# Fitting a minibinder to Gordonia phosphoglycerate mutase

This site on phosphoglycerate mutase from Gordonia mixes aromatic rings and prolines with charged side chains and loops that expose their backbone. A binder has to cover the nonpolar surface without stranding polar groups away from water or a partner. Here a 65-residue minibinder is varied round by round, and each variant is compared with the parent sequence, the best design up to that point. The structures and binding effects, however plausible, are computed rather than measured.

Target sequence: MVAARTAPNRSVRFGGEHDGLDDRGRRDAAELASAIGAGHRRAVVGPETSVIETARSARVSYTVDSGLASLDVGQWCGRSPEQIDPDDLGRWFTDPAWTGHGGESVDAFVARIRTAVRRRACASPMIVVAGPVAQALLCDGSAAFFTVAVRPASTHIVTI

Starting binder: SRSAFWKAGLKKAEEAVIDFLDENDGSTDDPEKVERLKDEERAILREHGLDPEIFIPIFFFLINF

The binder's first helix runs past target residues 10–12 and 81–86, and the loop after it approaches several target arginines. Its third helix lies along a hydrophobic patch that includes target Leu89, Trp92, Phe93, Phe145 and Phe146.

## Round 1: Glu14Leu + Asp22Asn

Versus the parent sequence, Glu14Leu + Asp22Asn is predicted to bind about equally well. In the first helix, binder Glu14 hydrogen-bonds to the backbone of target Glu82 but brings two negative charges together. Leucine removes both the bond and the repulsion, and reaches target Val12. At binder position 22, a salt bridge to target Arg10 becomes a hydrogen bond. Gains and losses may cancel, and neither change is kept.

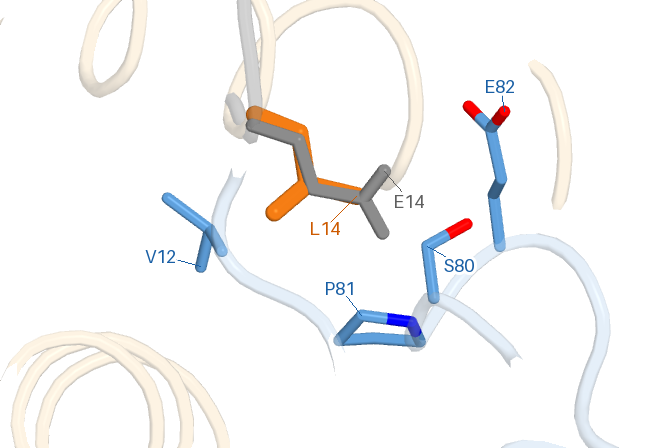
Glu14Leu beside target Val12, Pro81 and Glu82, with the old side chain gray, the new one orange and target residues blue. Here and below, any dashes link polar atoms that lie close in one sampled model; only those that persist from model to model count as bonds in the text.

## Round 2: Gly26Ser

As a result of Gly26Ser, predicted affinity decreases sharply. Binder Gly26 sits in a loop and only grazes target Arg5, Arg10 and Arg24. The variant cannot be placed reliably on the target, so contacts offer no explanation. Perhaps the loop needs backbone angles that only glycine adopts easily. Glycine stays.

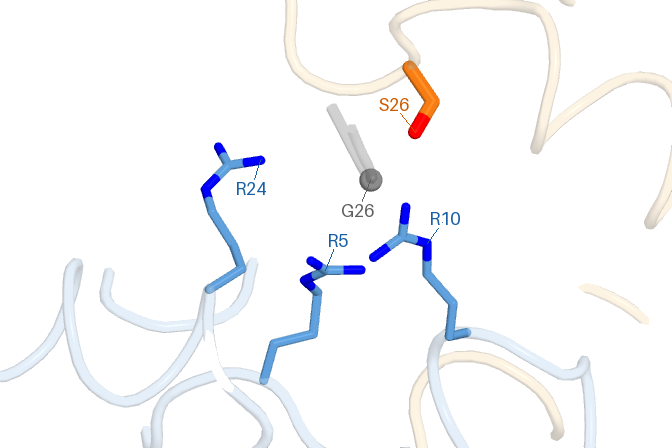
Gly26Ser, laid onto the parent's pose, near target Arg5, Arg10 and Arg24.

## Round 3: Leu62Thr + Ile63Tyr

Carrying Leu62Thr + Ile63Tyr, the binder is expected to be weaker than the parent sequence. In the third helix, Leu62 rests against target Val12, Arg13, Phe14 and Pro81, and its backbone hydrogen-bonds to target Asn9. The shorter, more polar threonine loses the Pro81 contact and that bond. Binder position 63 makes little contact as either residue, so threonine is the likelier cause. Both changes are dropped.

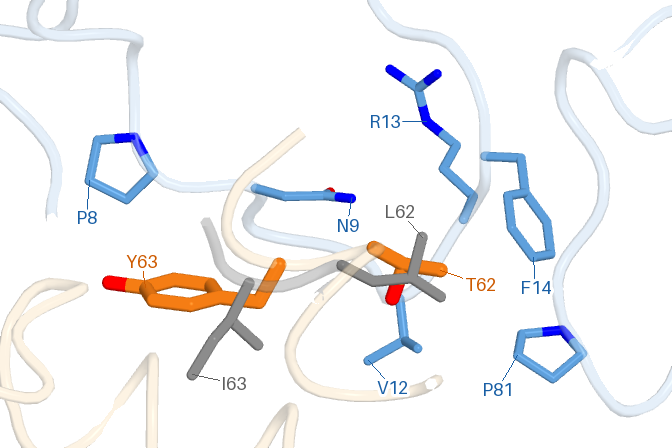
Leu62Thr + Ile63Tyr with target Asn9, Val12, Arg13, Phe14 and Pro81.

## Round 4: Ser3Ile + Glu14Arg

The Ser3Ile + Glu14Arg substitutions enhance modelled affinity for the target. Binder Arg14 replaces the repulsion with a salt bridge to target Glu82. It also hydrogen-bonds to the backbone of target Ser11 and lies along Val12, Ser80 and Pro81. Elsewhere, binder Asp25 loses its salt bridge to target Arg10.

Binder position 3 has no lasting contact before or after, so arginine probably supplies the gain. Read alongside round 1, this suggests that pairing with the target's charge does more than simply removing a like charge. Both changes enter the parent sequence.

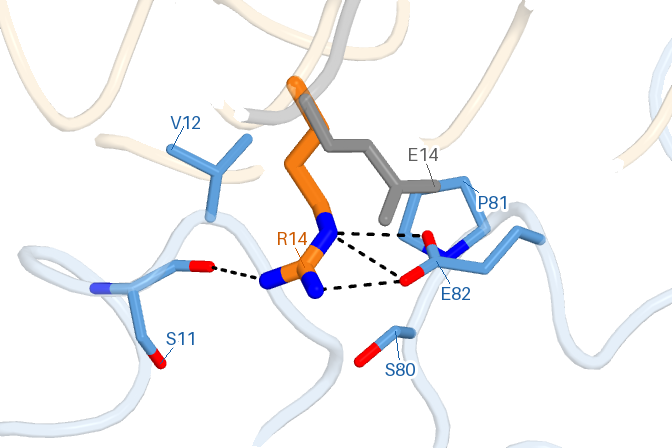
Glu14Arg among target Ser11, Val12, Ser80, Pro81 and Glu82.

## Round 5: Gly26Tyr + Phe61Tyr

With Gly26Tyr + Phe61Tyr in the binder, the computed verdict is much worse binding. Binder Phe61 nestles among target Trp92, Pro132, Gln135, Phe145 and Phe146. Tyrosine loses Trp92 and Pro132, and the binder shifts on the target. Binder Tyr26, like the glycine, only brushes the surface. A poorly accommodated hydroxyl at 61 and a strained loop could both contribute, and neither change is kept.

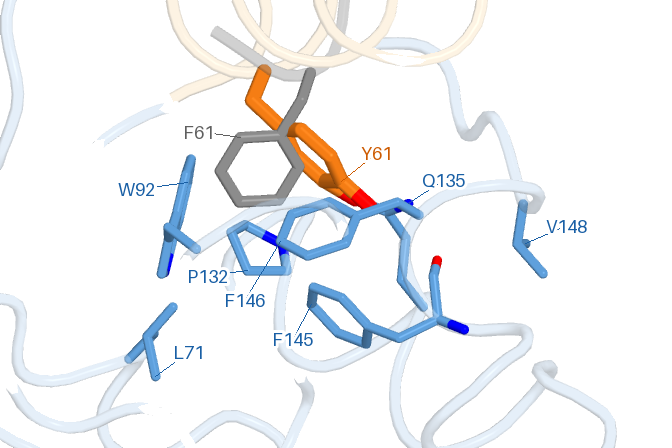
Phe61Tyr with target Trp92, Pro132, Gln135, Phe145 and Phe146.

## Round 6: Leu50Val + Ile54Ala

Versus the parent sequence, Leu50Val + Ile54Ala is predicted to bind far worse. Binder Ile54 leans on target Phe93, which alanine scarcely reaches. In the preceding loop, valine gives up Leu50's faint contact with target Pro86, and binder Leu10 and Phe55 lose that proline too. Trimming these side chains may loosen the surrounding packing. The parent sequence stands.

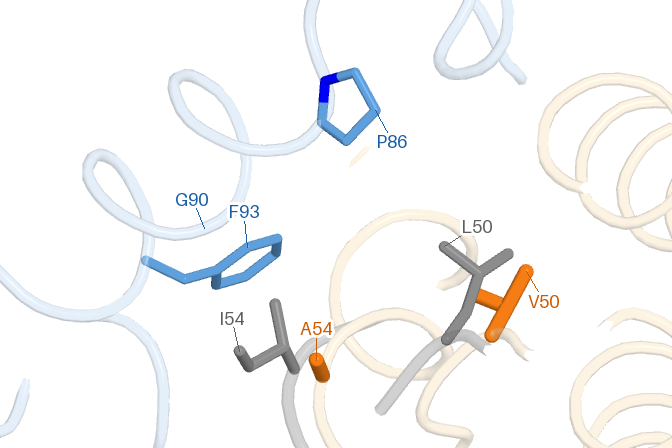
Leu50Val + Ile54Ala near target Pro86, Gly90 and Phe93.

## Round 7: Asn64Trp + Phe65Trp

As a result of Asn64Trp + Phe65Trp, computed affinity decreases. At the binder's C-terminus, Trp64 touches target Ala149, Arg151 and Pro152 but lacks asparagine's hydrogen bond to the Val150 backbone. Binder Trp65 trades target Phe14 for Leu71 and adds a backbone hydrogen bond to Asn9. This mixed exchange does not clearly explain the decline, though two bulky rings may be hard to seat. Both are discarded.

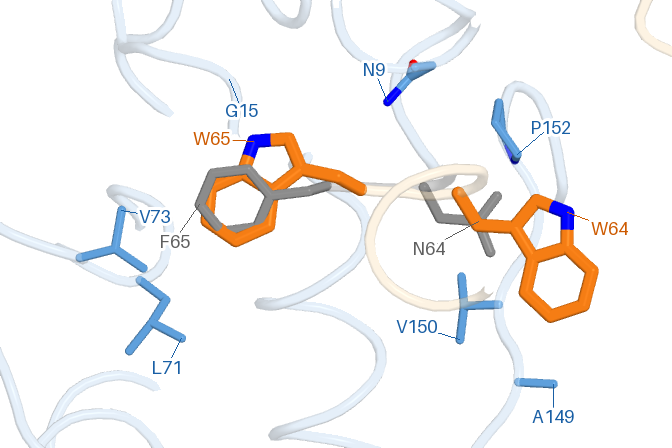
Asn64Trp + Phe65Trp with target Asn9, Leu71, Ala149, Val150 and Pro152.

## Round 8: Phe55Leu + Ile63Thr

Carrying Phe55Leu + Ile63Thr, the binder is expected to be about as strong as the parent sequence. Binder Leu55 keeps phenylalanine's contact with target Leu89 but loses Pro86, which binder Leu50 now meets. Binder position 63 loses a backbone hydrogen bond to target Asn9. These two third-helix positions appear fairly tolerant, but with no gain the changes are not carried forward.

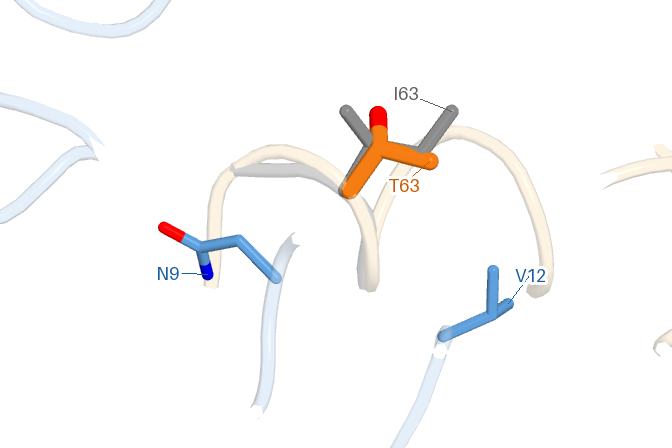
Ile63Thr beside target Asn9 and Val12.

## Round 9: Arg14Trp + Ile58Tyr

The Arg14Trp + Ile58Tyr substitutions greatly reduce predicted affinity. Binder Trp14 offers target Glu82 a hydrogen bond in place of a salt bridge and loses the bond to target Ser11. In the third helix, Ile58 fits against target Leu89, Trp92 and Phe93, whereas tyrosine meets Phe93 and Phe146. The binder shifts, and its Leu10 leaves target Glu82 and Pro86. Lost charge pairing and added bulk are both plausible causes, and the parent sequence is retained.

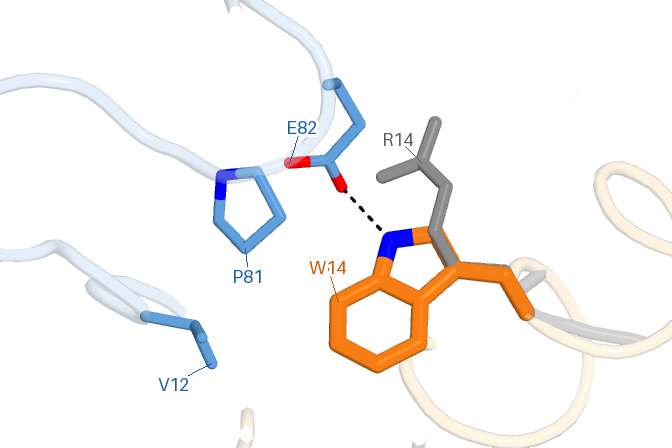
Arg14Trp, with the parent laid onto the new pose, near target Val12, Pro81 and Glu82.

## Round 10: Leu10Arg + Phe61Ile

For Leu10Arg + Phe61Ile, the modelled verdict is a steep loss of binding. Arginine at binder position 10 keeps leucine's contacts with target Glu82 and Pro86 and adds hydrogen bonds to the backbone of Pro81 and Ile84. Binder Ile61 reaches target Phe93 but retains only Phe146 of the ring's former partners. The new bonds may be unable to offset that lost aromatic packing. Neither change is kept.

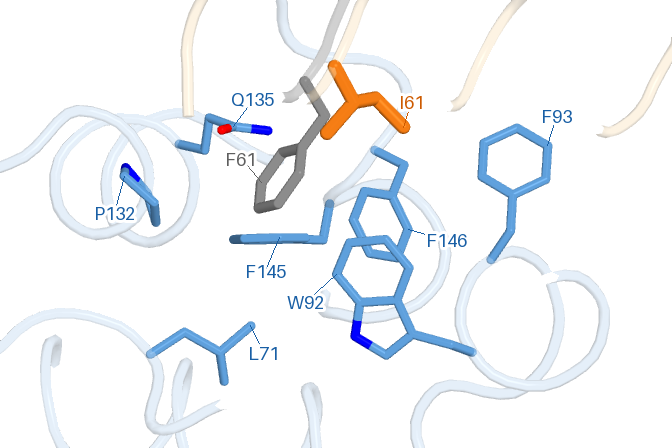
Phe61Ile with target Trp92, Phe93, Pro132, Gln135, Phe145 and Phe146.

## Round 11: Leu10Gly + Leu21Val

Versus the parent sequence, Leu10Gly + Leu21Val is predicted to bind much more weakly. Binder Leu10 covers target Glu82 and Pro86, while binder Leu21 rests on target Arg10. The variant has no dependable placement from which to read new contacts. Both replacements are smaller and less suited to a helix than leucine, so they may cost packing and first-helix stability together. Both leucines stay.

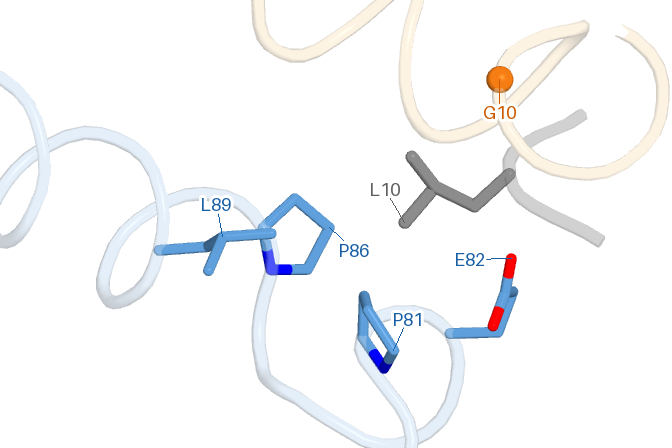
Leu10Gly near target Pro81, Glu82, Pro86 and Leu89.

## Round 12: Ile58Val + Phe61Tyr

As a result of Ile58Val + Phe61Tyr, expected affinity decreases. Binder Val58, one carbon smaller than isoleucine, keeps target Phe93 but loses Leu89 and Trp92. Binder Tyr61 again loses target Pro132. Even conservative changes seem to disturb this close fit, and the pair is dropped. The decline is milder than in round 5, which shares Tyr61, hinting that replacing Gly26 carries its own cost there.

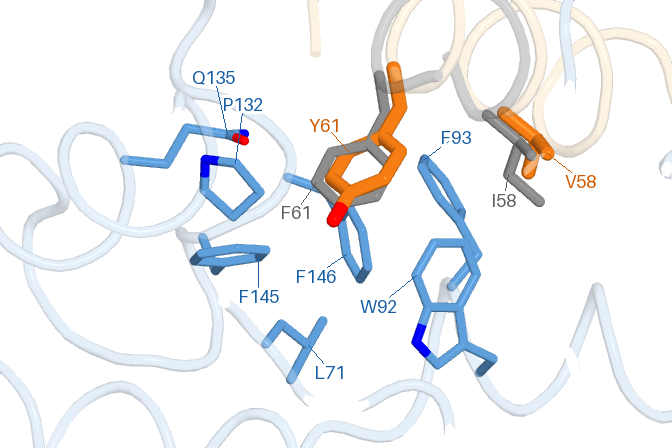
Ile58Val + Phe61Tyr with target Trp92, Phe93, Pro132, Phe145 and Phe146.

## Round 13: Asp22Glu + Asn64His

Carrying Asp22Glu + Asn64His, the binder is predicted to be about as strong as the parent sequence. Binder Glu22 loses aspartate's salt bridge to target Arg10. Binder His64 preserves the hydrogen bond to the target's Val150 backbone and adds contact with Arg151. Together with round 1, this suggests that the bridge at position 22 contributes little. The parent sequence is unchanged.

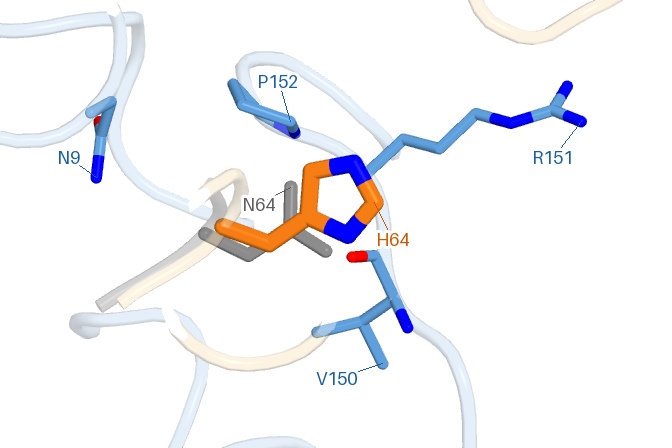
Asn64His beside target Asn9, Val150, Arg151 and Pro152.

## Round 14: Leu10Phe + Ile58Trp

The Leu10Phe + Ile58Trp substitutions sharply reduce computed affinity. Both keep their old partners: binder Phe10 adds target Pro81, and binder Trp58 adds target Phe14, Trp76, Pro81 and Ile84. Binder Ile54 does lose target Phe93, but the contacts alone hardly explain so large a fall. Crowding is possible, since an oversized ring can touch more while fitting less well. Both changes are dropped.

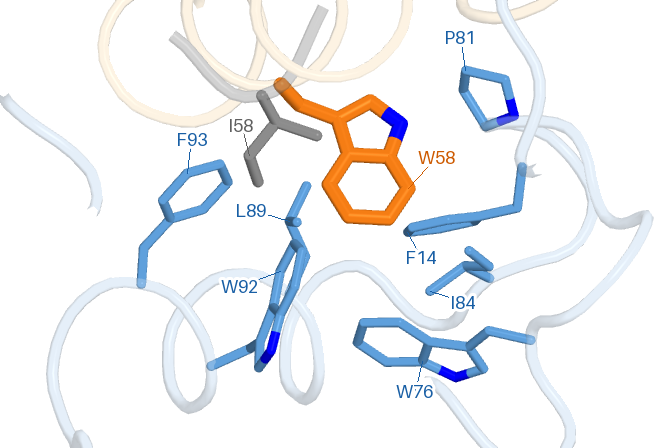
Ile58Trp among target Phe14, Trp76, Pro81, Ile84, Leu89, Trp92 and Phe93.

## Round 15: Thr28Leu + Phe65Gln

With Thr28Leu + Phe65Gln in the binder, the predicted verdict is improved binding. Binder Gln65 keeps phenylalanine's contacts with target Phe14 and Pro132, though not Val73. It also hydrogen-bonds to the backbone of target Arg13 and Gly15, and through its own backbone to Asn9. An amide plausibly suits this exposed stretch of target backbone better than a ring does.

In the binder's loop, Leu28 replaces threonine's side-chain hydrogen bond to target Arg151 with packing against that residue. Either change could drive the gain, which comes even though binder Asn64 loses its bond to target Val150. Both join the parent sequence.

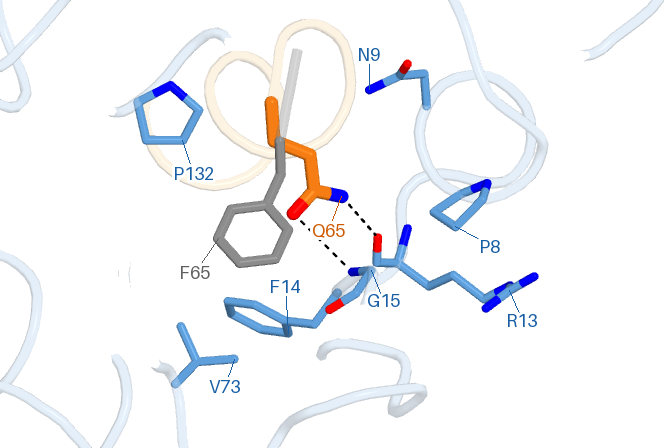
Phe65Gln with target Asn9, Arg13, Phe14, Gly15, Val73 and Pro132.

## Round 16: Trp6Gln

Versus the parent sequence, Trp6Gln is predicted to bind better. In the first helix, glutamine lies against target Pro86, as tryptophan does, and binder Arg2 gains a salt bridge to target Asp87. The smaller, flexible side chain may let this end of the helix settle where that pair can form. The change is kept.

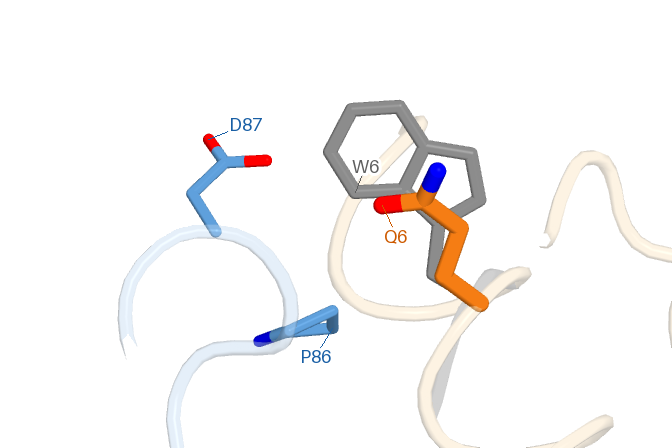
Trp6Gln beside target Pro86 and Asp87.

## Ser3Ile + Trp6Gln + Glu14Arg + Thr28Leu + Phe65Gln

The best design in the series carries these five changes. It is predicted to bind far better than the starting binder, and its interface is modelled with confidence.

Final binder: SRIAFQKAGLKKAREAVIDFLDENDGSLDDPEKVERLKDEERAILREHGLDPEIFIPIFFFLINQ

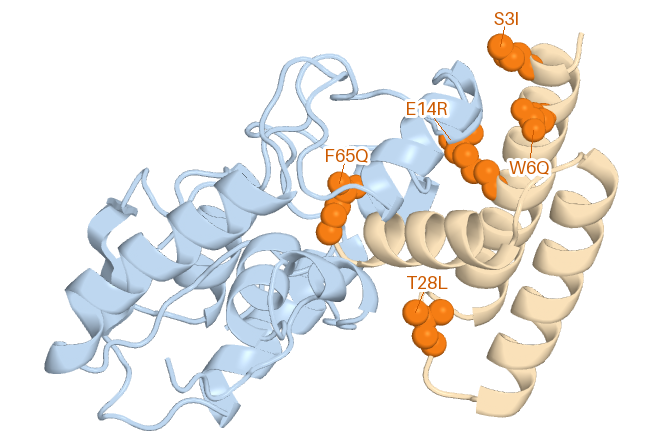
The final complex, with the target pale blue, the binder pale orange and side chains that differ from the start as orange spheres.

## What this target wants from a binder

The predictions favor a closely fitted hydrophobic face on the third helix. Binder Ile54 and Ile58 cover the patch around target Phe93, binder Phe61 reaches target Trp92, Pro132, Phe145 and Phe146, and binder Leu62 spans target Val12 and Pro81. They also favor keeping binder Leu10 against target Glu82 and Pro86, and glycine at loop position 26.

Around that core, they favor polar side chains: arginine at binder position 14 to pair with target Glu82, glutamine at 65 to meet the target's backbone, and glutamine over tryptophan at 6. Leucine at 28 sits well against target Arg151, while binder positions 22, 55 and 63 appear more forgiving.

They argue against shrinking the core side chains, placing aromatic rings at 58, adding a hydroxyl at 61 or loading the C-terminus with tryptophans. Only Gly26Ser and Trp6Gln are tested alone, so the other preferences are inferences from paired changes.